Student: The target is L-dopachrome isomerase from Galdieria, possibly just one domain of it: MPALIVTTNAFFTDEVLKQLLPQLSKNVAEALGKPEHYMCVGVTKATMIFGGSDEPCAFTTLSSIGSISRKSNEKVSAVVCDLLQKYLKVSPSRTYIQFTDSPPENFGHNSSTF

The starting antibody Fv, numbered sequentially along each chain, is: VH: EVQLVESGGGLVQPGGSLRLSCAASGFTLSRFDMHWVRQAPGKGLEWVGAIFLAKGKKNYADSVKGRFTISADTSKNTAYLQMNSLRAEDTAVYYCARGHMIGDKLKIDYWGQGTLVTVSS VL: DIQMTQSPSSLSASVGDRVTITCRASQVVYYYLAWYQQKPGKAPKLLIYAASSLQSGVPSRFSGSGSGTDFTLTISSLQPEDFATYYCQQLYDLSSTFGQGTKVEIK

Structure prediction before any mutation:
């Protein structure tokens, strides 16, 4: 049950997000091999620096029940970096992604766990 | 013991309407997905639609979209299939079935006995 | 919609035979694939979910394998009660779909 949250200092409009969010949802779910209707995606803005610079950057977290491995994470990293560069103009070199494999009991939904 | 019991099938003329009920027992409907699947006489299974109660979504097969509506009354632990503008090709046994996610695995584990809908002049 | 194609459409086999049924998806469905058994006049019964997970109460002679687009249901030693029609179903897409079915007849 994947959840992806992007935190960035990049400028974006609502129109950009209307395009970016569906693309993140679809492409990340596909990279994980998960049905898209279980995908939760968000983008938030924060005051950030990366390597001492305030140029555009991002810190992304991905939590999933399963599908967290070197091979899967490399696919997701490529997908996320491509989309953040295309829509937010954030370089892959200034994007961190933290991957967390969650046991079902540590992932809540519908007033319960998985 | 988990049980699903369909009711409301019968004979109806083309263009008519019918509402099927799926009474659930042994589990709380709101924690599950409810699927409707039909089977025309001598034919295979056809997915009709589902209400994904845990996600607040519905979806339908193209063949019934705009004519059929799935709903649920969680206080009665019952799902419904409202069928409008019925056609001869809607003639089938209609099943309801319970779907859910265990960990990262989807399954549809319990089925009702089915109710026959016949659309004929 | 994702089309599910089963092969063969029907087969005849003897008690004790190993039987295999295949299911092919028109698009990747990963492991979101189920197998059902249906006897005449009865509702379908779940055998296998998530491509290879055996449903509780189903005999261990039933097994599922495959991922992505190509899936197989195997009955390791066919029993008289296994006369039925078998269906695969993909659960990856919101618009789920079934294969056309495979009828298994016991000689």
């Amino acid at each position: 049950m994947p959840a992806l949250i992007v935190t960035t200092n990049a400028f974006f409009t609502d129109e950009v997000l209307k395009q970016l969010l569906p693309q993140l949802s679809k492409n990340v779910a596909e990279a994980l091999g998960k049905p898209e209707h279980y995908m939760c995606v968000g983008v938030t803005k924060a005051t950030m620096i990366f390597g001492g610079s305030d140029e555009p950057c991002a810190f992304t977290t991905l939590s999933s029940i399963g599908s967290i491995s070197r091979k899967s994470n490399e696919k997701v990293s490529a997908v996320v970096c491509d989309l953040l560069q295309k829509y937010l103009k954030v370089s892959p070199s200034r994007t961190y992604i933290q991957f967390t494999d969650s046991p079902p009991e540590n992932f809540g939904h519908n007033s319960s766990t998985f | 013991e988990v049980q699903l019991v369909e009711s409301g099938g019968g004979l109806v003329q083309p263009g008519g309407s019918l509402r099927l009920s799926c009474a659930a027992s042994g589990f709380t409907l709101s924690r599950f997905d409810m699927h409707w699947v039909r089977q025309a006489p001598g034919k295979g299974l056809e997915w009709v639609g589902a209400i994904f109660l845990a996600k607040g979504k519905k979806n339908y097969a193209d063949s019934v979209k705009g004519r059929f509506t799935i709903s649920a009354d969680t206080s009665k632990n019952t799902a419904y299939l409202q069928m409008n503008s019925l056609r001869a090709e809607d003639t089938a046994v209609y099943y309801c079935a319970r779907g859910h996610m265990i960990g990262d695995k989807l399954k549809i584990d319990y089925w009702g006995q089915g109710t026959l809908v016949t659309v004929s002049s | 919609d994702i089309q599910m194609t089963q092969s063969p459409s029907s087969l005849s086999a003897s008690v004790g035979d190993r039987v295999t049924i295949t299911c092919r998806a028109s698009q990747v469905v990963y492991y979101y694939l189920a197998w059902y058994q249906q006897k005449p006049g009865k509702a379908p019964k779940l055998l296998i979910y998530a491509a290879s997970s055996l449903q509780s109460g189903v005999p261990s002679r039933f097994s599922g394998s495959g991922s992505g687009t190509d899936f197989t249901l195997t009955i390791s030693s066919l029993q008289p009660e296994d006369f039925a029609t078998y269906y695969c179903q993909q659960l990856y897409d919101l618009s789920s779909t079934f294969g056309q079915g495979t009828k298994v007849e016991i000689k």

Tutor: Every structure and binding outcome here comes from computation, not from experiment.

Student: What does light-chain Tyr92Ser do?

Tutor: Tyr92, in CDR-L3, lies against the target's Lys34 and Pro35 and hydrogen-bonds to the Lys34 backbone. With serine, the design is less likely to bind, by the model, so the starting sequence remains the incumbent, our best so far. No reliable pose emerges. Serine keeps a hydroxyl but probably lacks the reach and surface of the ring.

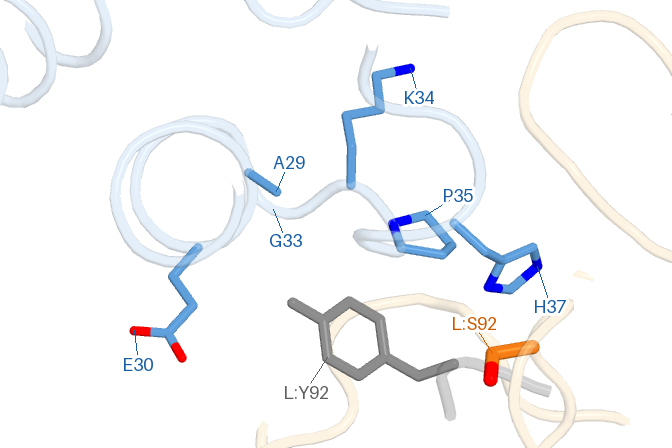
Light-chain Tyr92Ser is overlaid on the earlier pose near target Lys34 and Pro35, with the old side chain gray, the new one orange and target residues blue. These views use one predicted model apiece and draw its polar contacts as dashes; the text follows the consensus of the predictions, so the two can differ.

Student: How about heavy-chain Gly103Leu?

Tutor: This CDR-H3 glycine only grazes the target's Met1, Ile65, Pro104 and Phe114. The predicted effect is negative, and we keep glycine. The model cannot place this design with confidence, so I can only suggest that leucine crowds the site or restricts the loop's shape.

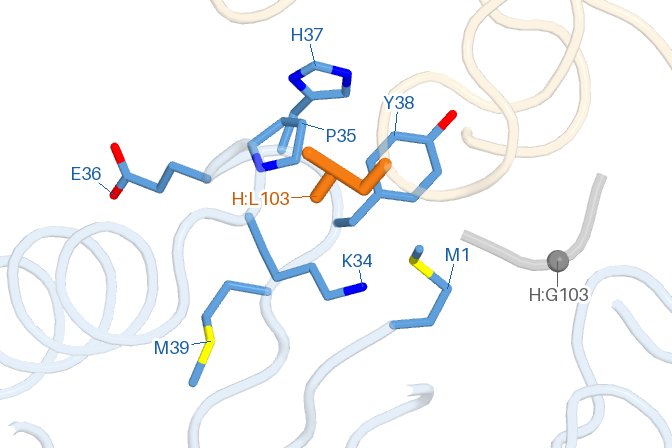
Heavy-chain Gly103Leu is overlaid on the earlier pose near target Met1, Lys34, Pro35 and Tyr38.

Student: And light-chain Tyr92Asn?

Tutor: This again replaces the ring resting on target Lys34 and Pro35. Binding becomes less likely in the model, and tyrosine stays. The pose is uncertain, but a short amide, though able to hydrogen-bond, seems a poor stand-in for a broad ring.

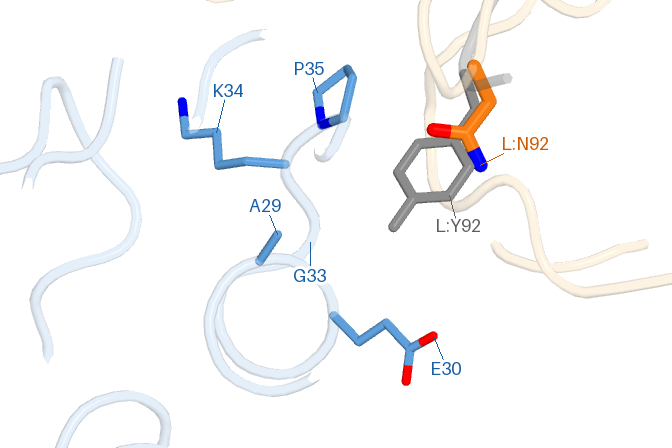
Light-chain Tyr92Asn is overlaid on the earlier pose beside target Gly33, Lys34 and Pro35.

Student: What happens with light-chain Tyr30Val?

Tutor: Tyr30, in CDR-L1, hydrogen-bonds to the backbone of target Glu30 and rests on Gly33. Valine has a negative predicted effect and is dropped. There is no trustworthy pose to inspect, though valine's side chain cannot hydrogen-bond, which may matter beside exposed backbone.

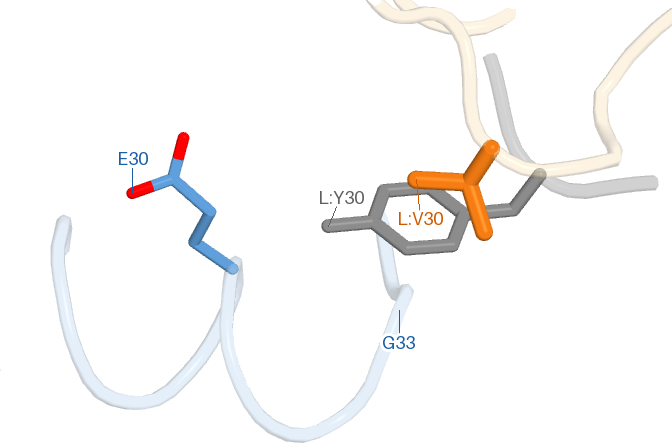
Light-chain Tyr30Val is shown with target Glu30 and Gly33.

Student: What about heavy-chain Lys55Pro?

Tutor: Lys55, in CDR-H2, contacts the target's His37 and Tyr38, hydrogen-bonding to the latter. By the model, the proline design is more likely to bind, and it becomes the incumbent. Pro55 keeps only the His37 contact, but neighboring heavy-chain Ala54 now nestles against target Tyr38 and His109. Proline restricts the backbone and may hold the loop in a shape that repays the lost hydrogen bond.

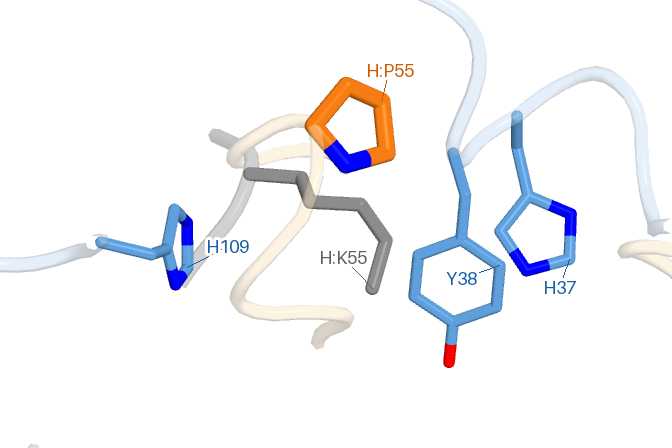
Heavy-chain Lys55Pro is shown with target His37, Tyr38 and His109.

Student: With Pro55 in place, how does heavy-chain Asp104Ala fare?

Tutor: Asp104, in CDR-H3, forms a salt bridge with target Lys34. The substitution makes binding less likely, according to the model, so aspartate stays. Alanine merely brushes target Lys34 and Ile65, and losing the charge pair is the likely cost.

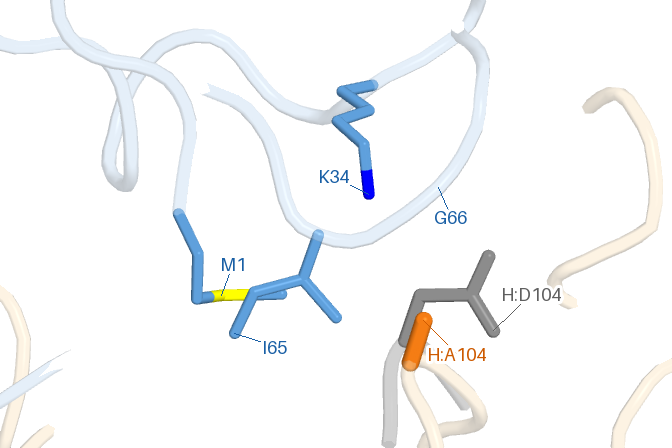
Heavy-chain Asp104Ala is shown with target Met1, Lys34, Ile65 and Gly66.

Student: And heavy-chain Leu53Ile?

Tutor: Leu53, in CDR-H2, makes a backbone hydrogen bond with target His109. The predicted effect is about neutral, and the incumbent keeps leucine. Isoleucine trades that bond for packing against target His109 and Asn110, apparently an even exchange between similar hydrophobic residues.

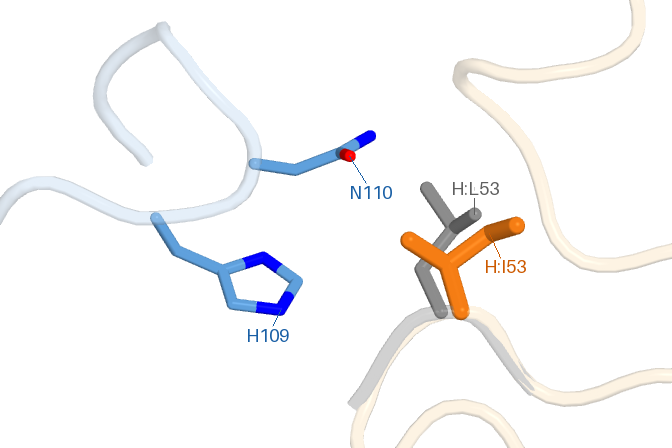
Heavy-chain Leu53Ile is shown with target His109 and Asn110.

Student: What does light-chain Tyr92Lys do?

Tutor: It removes the tyrosine that covers target Lys34 and Pro35 and bonds to the backbone there. This design is far less likely to bind, by the model, and is set aside. No dependable pose results. Besides losing the ring, it may suffer from putting a positive charge near the target's lysine.

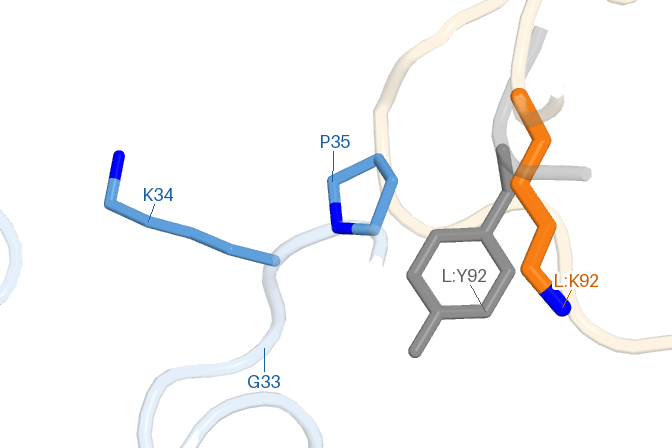
Light-chain Tyr92Lys is shown with target Gly33, Lys34 and Pro35.

Student: And light-chain Tyr92Thr?

Tutor: The same contacts with target Lys34 and Pro35 are at stake. The predicted effect is strongly negative, leaving the incumbent unchanged. The pose is again unresolved, but threonine, like serine, is probably too short to cover that surface.

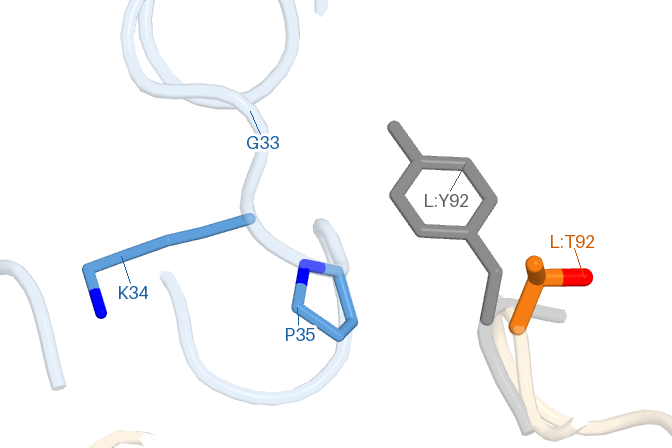
Light-chain Tyr92Thr is shown with target Gly33, Lys34 and Pro35.

Student: How about light-chain Tyr92Leu?

Tutor: Here an aliphatic side chain replaces the ring on target Lys34 and Pro35. The model rates binding much less likely, so tyrosine remains. Without a credible pose the reason is an inference, but hydrophobicity alone seems insufficient. Every replacement tried here lacks a flat aromatic face, which tends to stack well on proline.

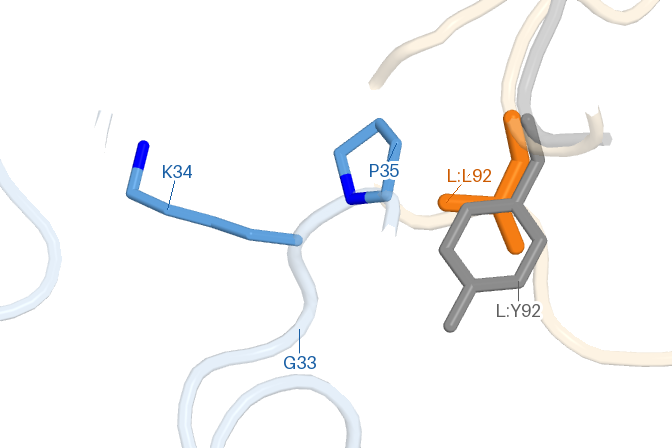
Light-chain Tyr92Leu is shown with target Gly33, Lys34 and Pro35.

Student: What about light-chain Tyr30Asn?

Tutor: That tyrosine bonds to the backbone of target Glu30 and lies over Gly33. The modelled chance of binding is essentially unchanged, and the incumbent keeps Tyr30. Asparagine still rests on target Gly33 and hydrogen-bonds to that residue's backbone instead. Taken with valine, this suggests that a polar partner for the backbone matters more here than a ring.

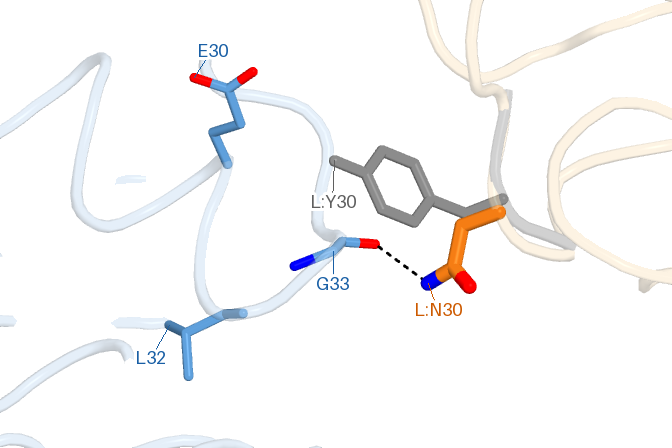
Light-chain Tyr30Asn is shown with target Glu30, Leu32 and Gly33.

Student: What does heavy-chain Gly103Leu do now that Pro55 is present?

Tutor: In this incumbent, the glycine lightly touches target Met1, Ile65 and Pro104. The predicted effect is negative again, so glycine stays. Leucine presses against target Lys34, Pro35 and Tyr38, and light-chain Tyr32 gains a hydrogen bond to the backbone of target Gly33. However, heavy-chain Met101 loses its packing on target Met1 and Tyr38, and light-chain Tyr92 loses its hydrogen bond. The added bulk seems to displace better contacts than it makes.

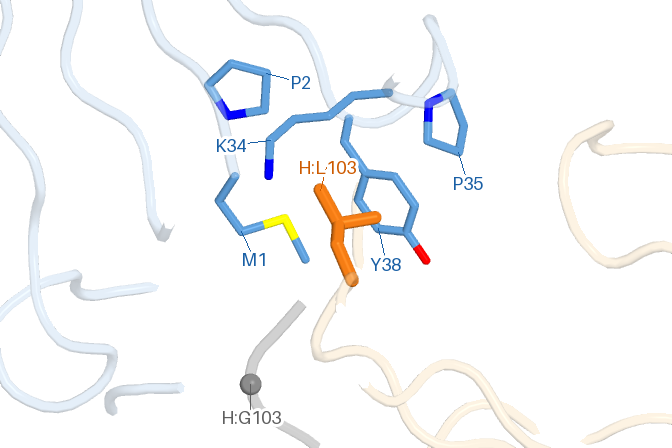
Heavy-chain Gly103Leu is shown with the old binder overlaid on the new pose, near target Met1, Lys34, Pro35 and Tyr38.

Student: And heavy-chain Ala54Val?

Tutor: Ala54 sits against the target's Tyr38 and His109. Valine makes the design more likely to bind, by the model, and joins Pro55 in the new incumbent. It keeps both contacts and also reaches target Met1 and Phe114, probably filling a largely hydrophobic recess better. Light-chain Tyr32 now packs against target Tyr38 too. Light-chain Tyr92 loses its hydrogen bond, which suggests that its packing is the more valuable contribution.

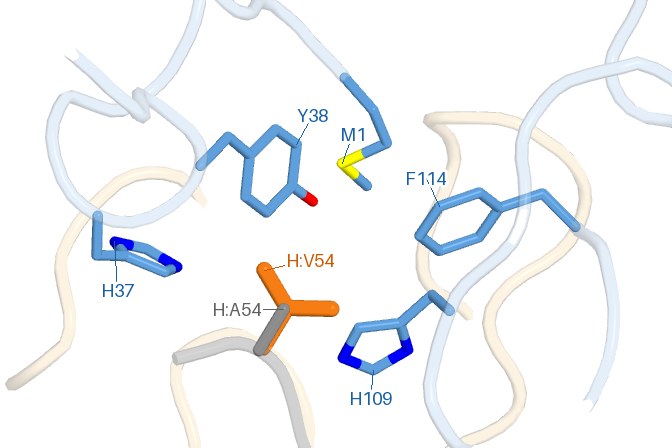
Heavy-chain Ala54Val is shown with target Met1, His37, Tyr38, His109 and Phe114.

Student: What happens with light-chain Tyr31Asp?

Tutor: Tyr31, in CDR-L1, makes only glancing contact with target Lys34. The predicted effect is positive, and this design becomes the incumbent. Asp31 has no persistent contact with the target, so contacts do not explain the gain. Longer-range attraction to target Lys34 is possible, but that is a guess.

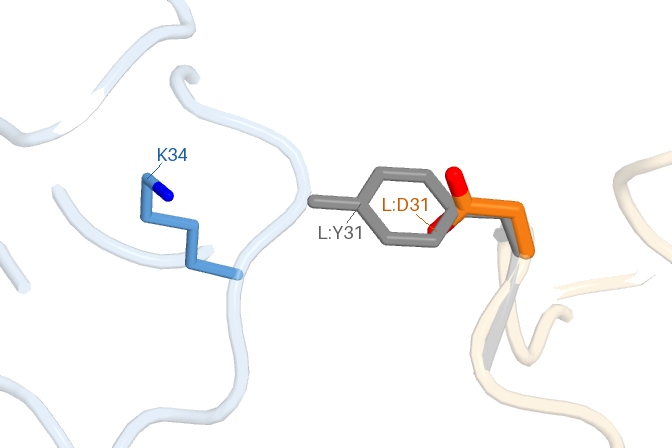
Light-chain Tyr31Asp is shown with target Lys34.

Student: How about heavy-chain Asp104Trp?

Tutor: In this incumbent, Asp104 has its salt bridge to target Lys34 and a backbone hydrogen bond with target Tyr38. Tryptophan leaves the design far less likely to bind in the model, and aspartate is retained. The ring settles against target Ile65, and heavy-chain Arg31 gains a hydrogen bond to target Ser112. But both of aspartate's interactions vanish, and light-chain Tyr32 comes away from target Tyr38. Since small and large uncharged replacements both fare worse, the charge is probably what counts.

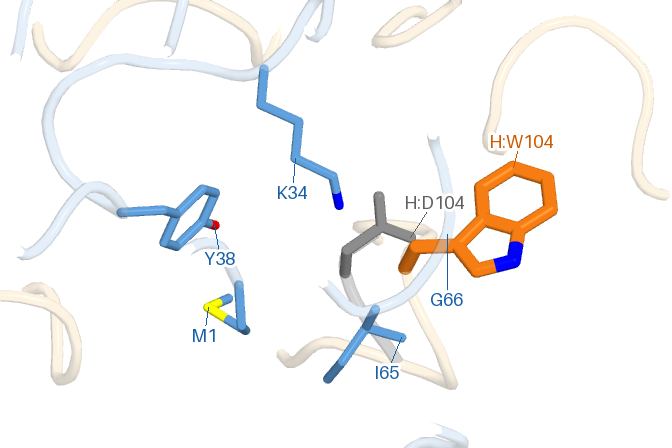
Heavy-chain Asp104Trp is shown with target Met1, Lys34, Tyr38, Ile65 and Gly66.

Student: Which design is best overall?

Tutor: The one carrying heavy-chain Lys55Pro and Ala54Val with light-chain Tyr31Asp. By the model, it is far more likely to bind than the starting design, and its interface is predicted with confidence. Its sequence is: VH: EVQLVESGGGLVQPGGSLRLSCAASGFTLSRFDMHWVRQAPGKGLEWVGAIFLVPGKKNYADSVKGRFTISADTSKNTAYLQMNSLRAEDTAVYYCARGHMIGDKLKIDYWGQGTLVTVSS VL: DIQMTQSPSSLSASVGDRVTITCRASQVVYDYLAWYQQKPGKAPKLLIYAASSLQSGVPSRFSGSGSGTDFTLTISSLQPEDFATYYCQQLYDLSSTFGQGTKVEIK

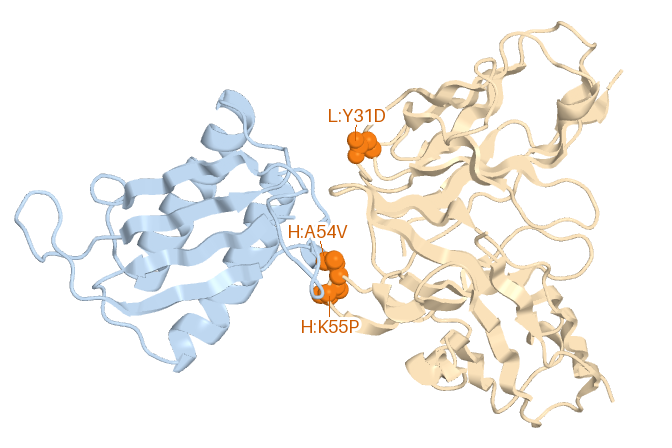
The whole final complex is shown with the target pale blue, the binder pale orange and the side chains that differ from the start as orange spheres.

Student: So what does this target want from a binder?

Tutor: Around the target's Lys34 and Pro35, the predictions favor an acidic residue at heavy-chain 104 and tyrosine at light-chain 92, although no other aromatic was tried there. Light-chain 30 appears to need a side chain that can hydrogen-bond to the target backbone at Glu30 or Gly33. Aspartate is preferred to tyrosine at light-chain 31, for unclear reasons.

At the patch formed by target Met1, Tyr38, His109 and Phe114, they favor compact hydrophobic packing from valine at heavy-chain 54, with proline at 55 against target His37. Heavy-chain 53 accepts leucine or isoleucine. Heavy-chain Met101 shares that patch, while light-chain Tyr32 covers target Pro35 and Tyr38, light-chain Leu94 meets target His37, and the heavy-chain Ser30 backbone bonds to target Asn110. Those positions were never varied, so their preferences are unknown.

The predictions argue against removing the ring at light-chain 92, losing the charge at heavy-chain 104, placing a nonpolar residue like valine at light-chain 30, or replacing heavy-chain Gly103 with something as bulky as leucine.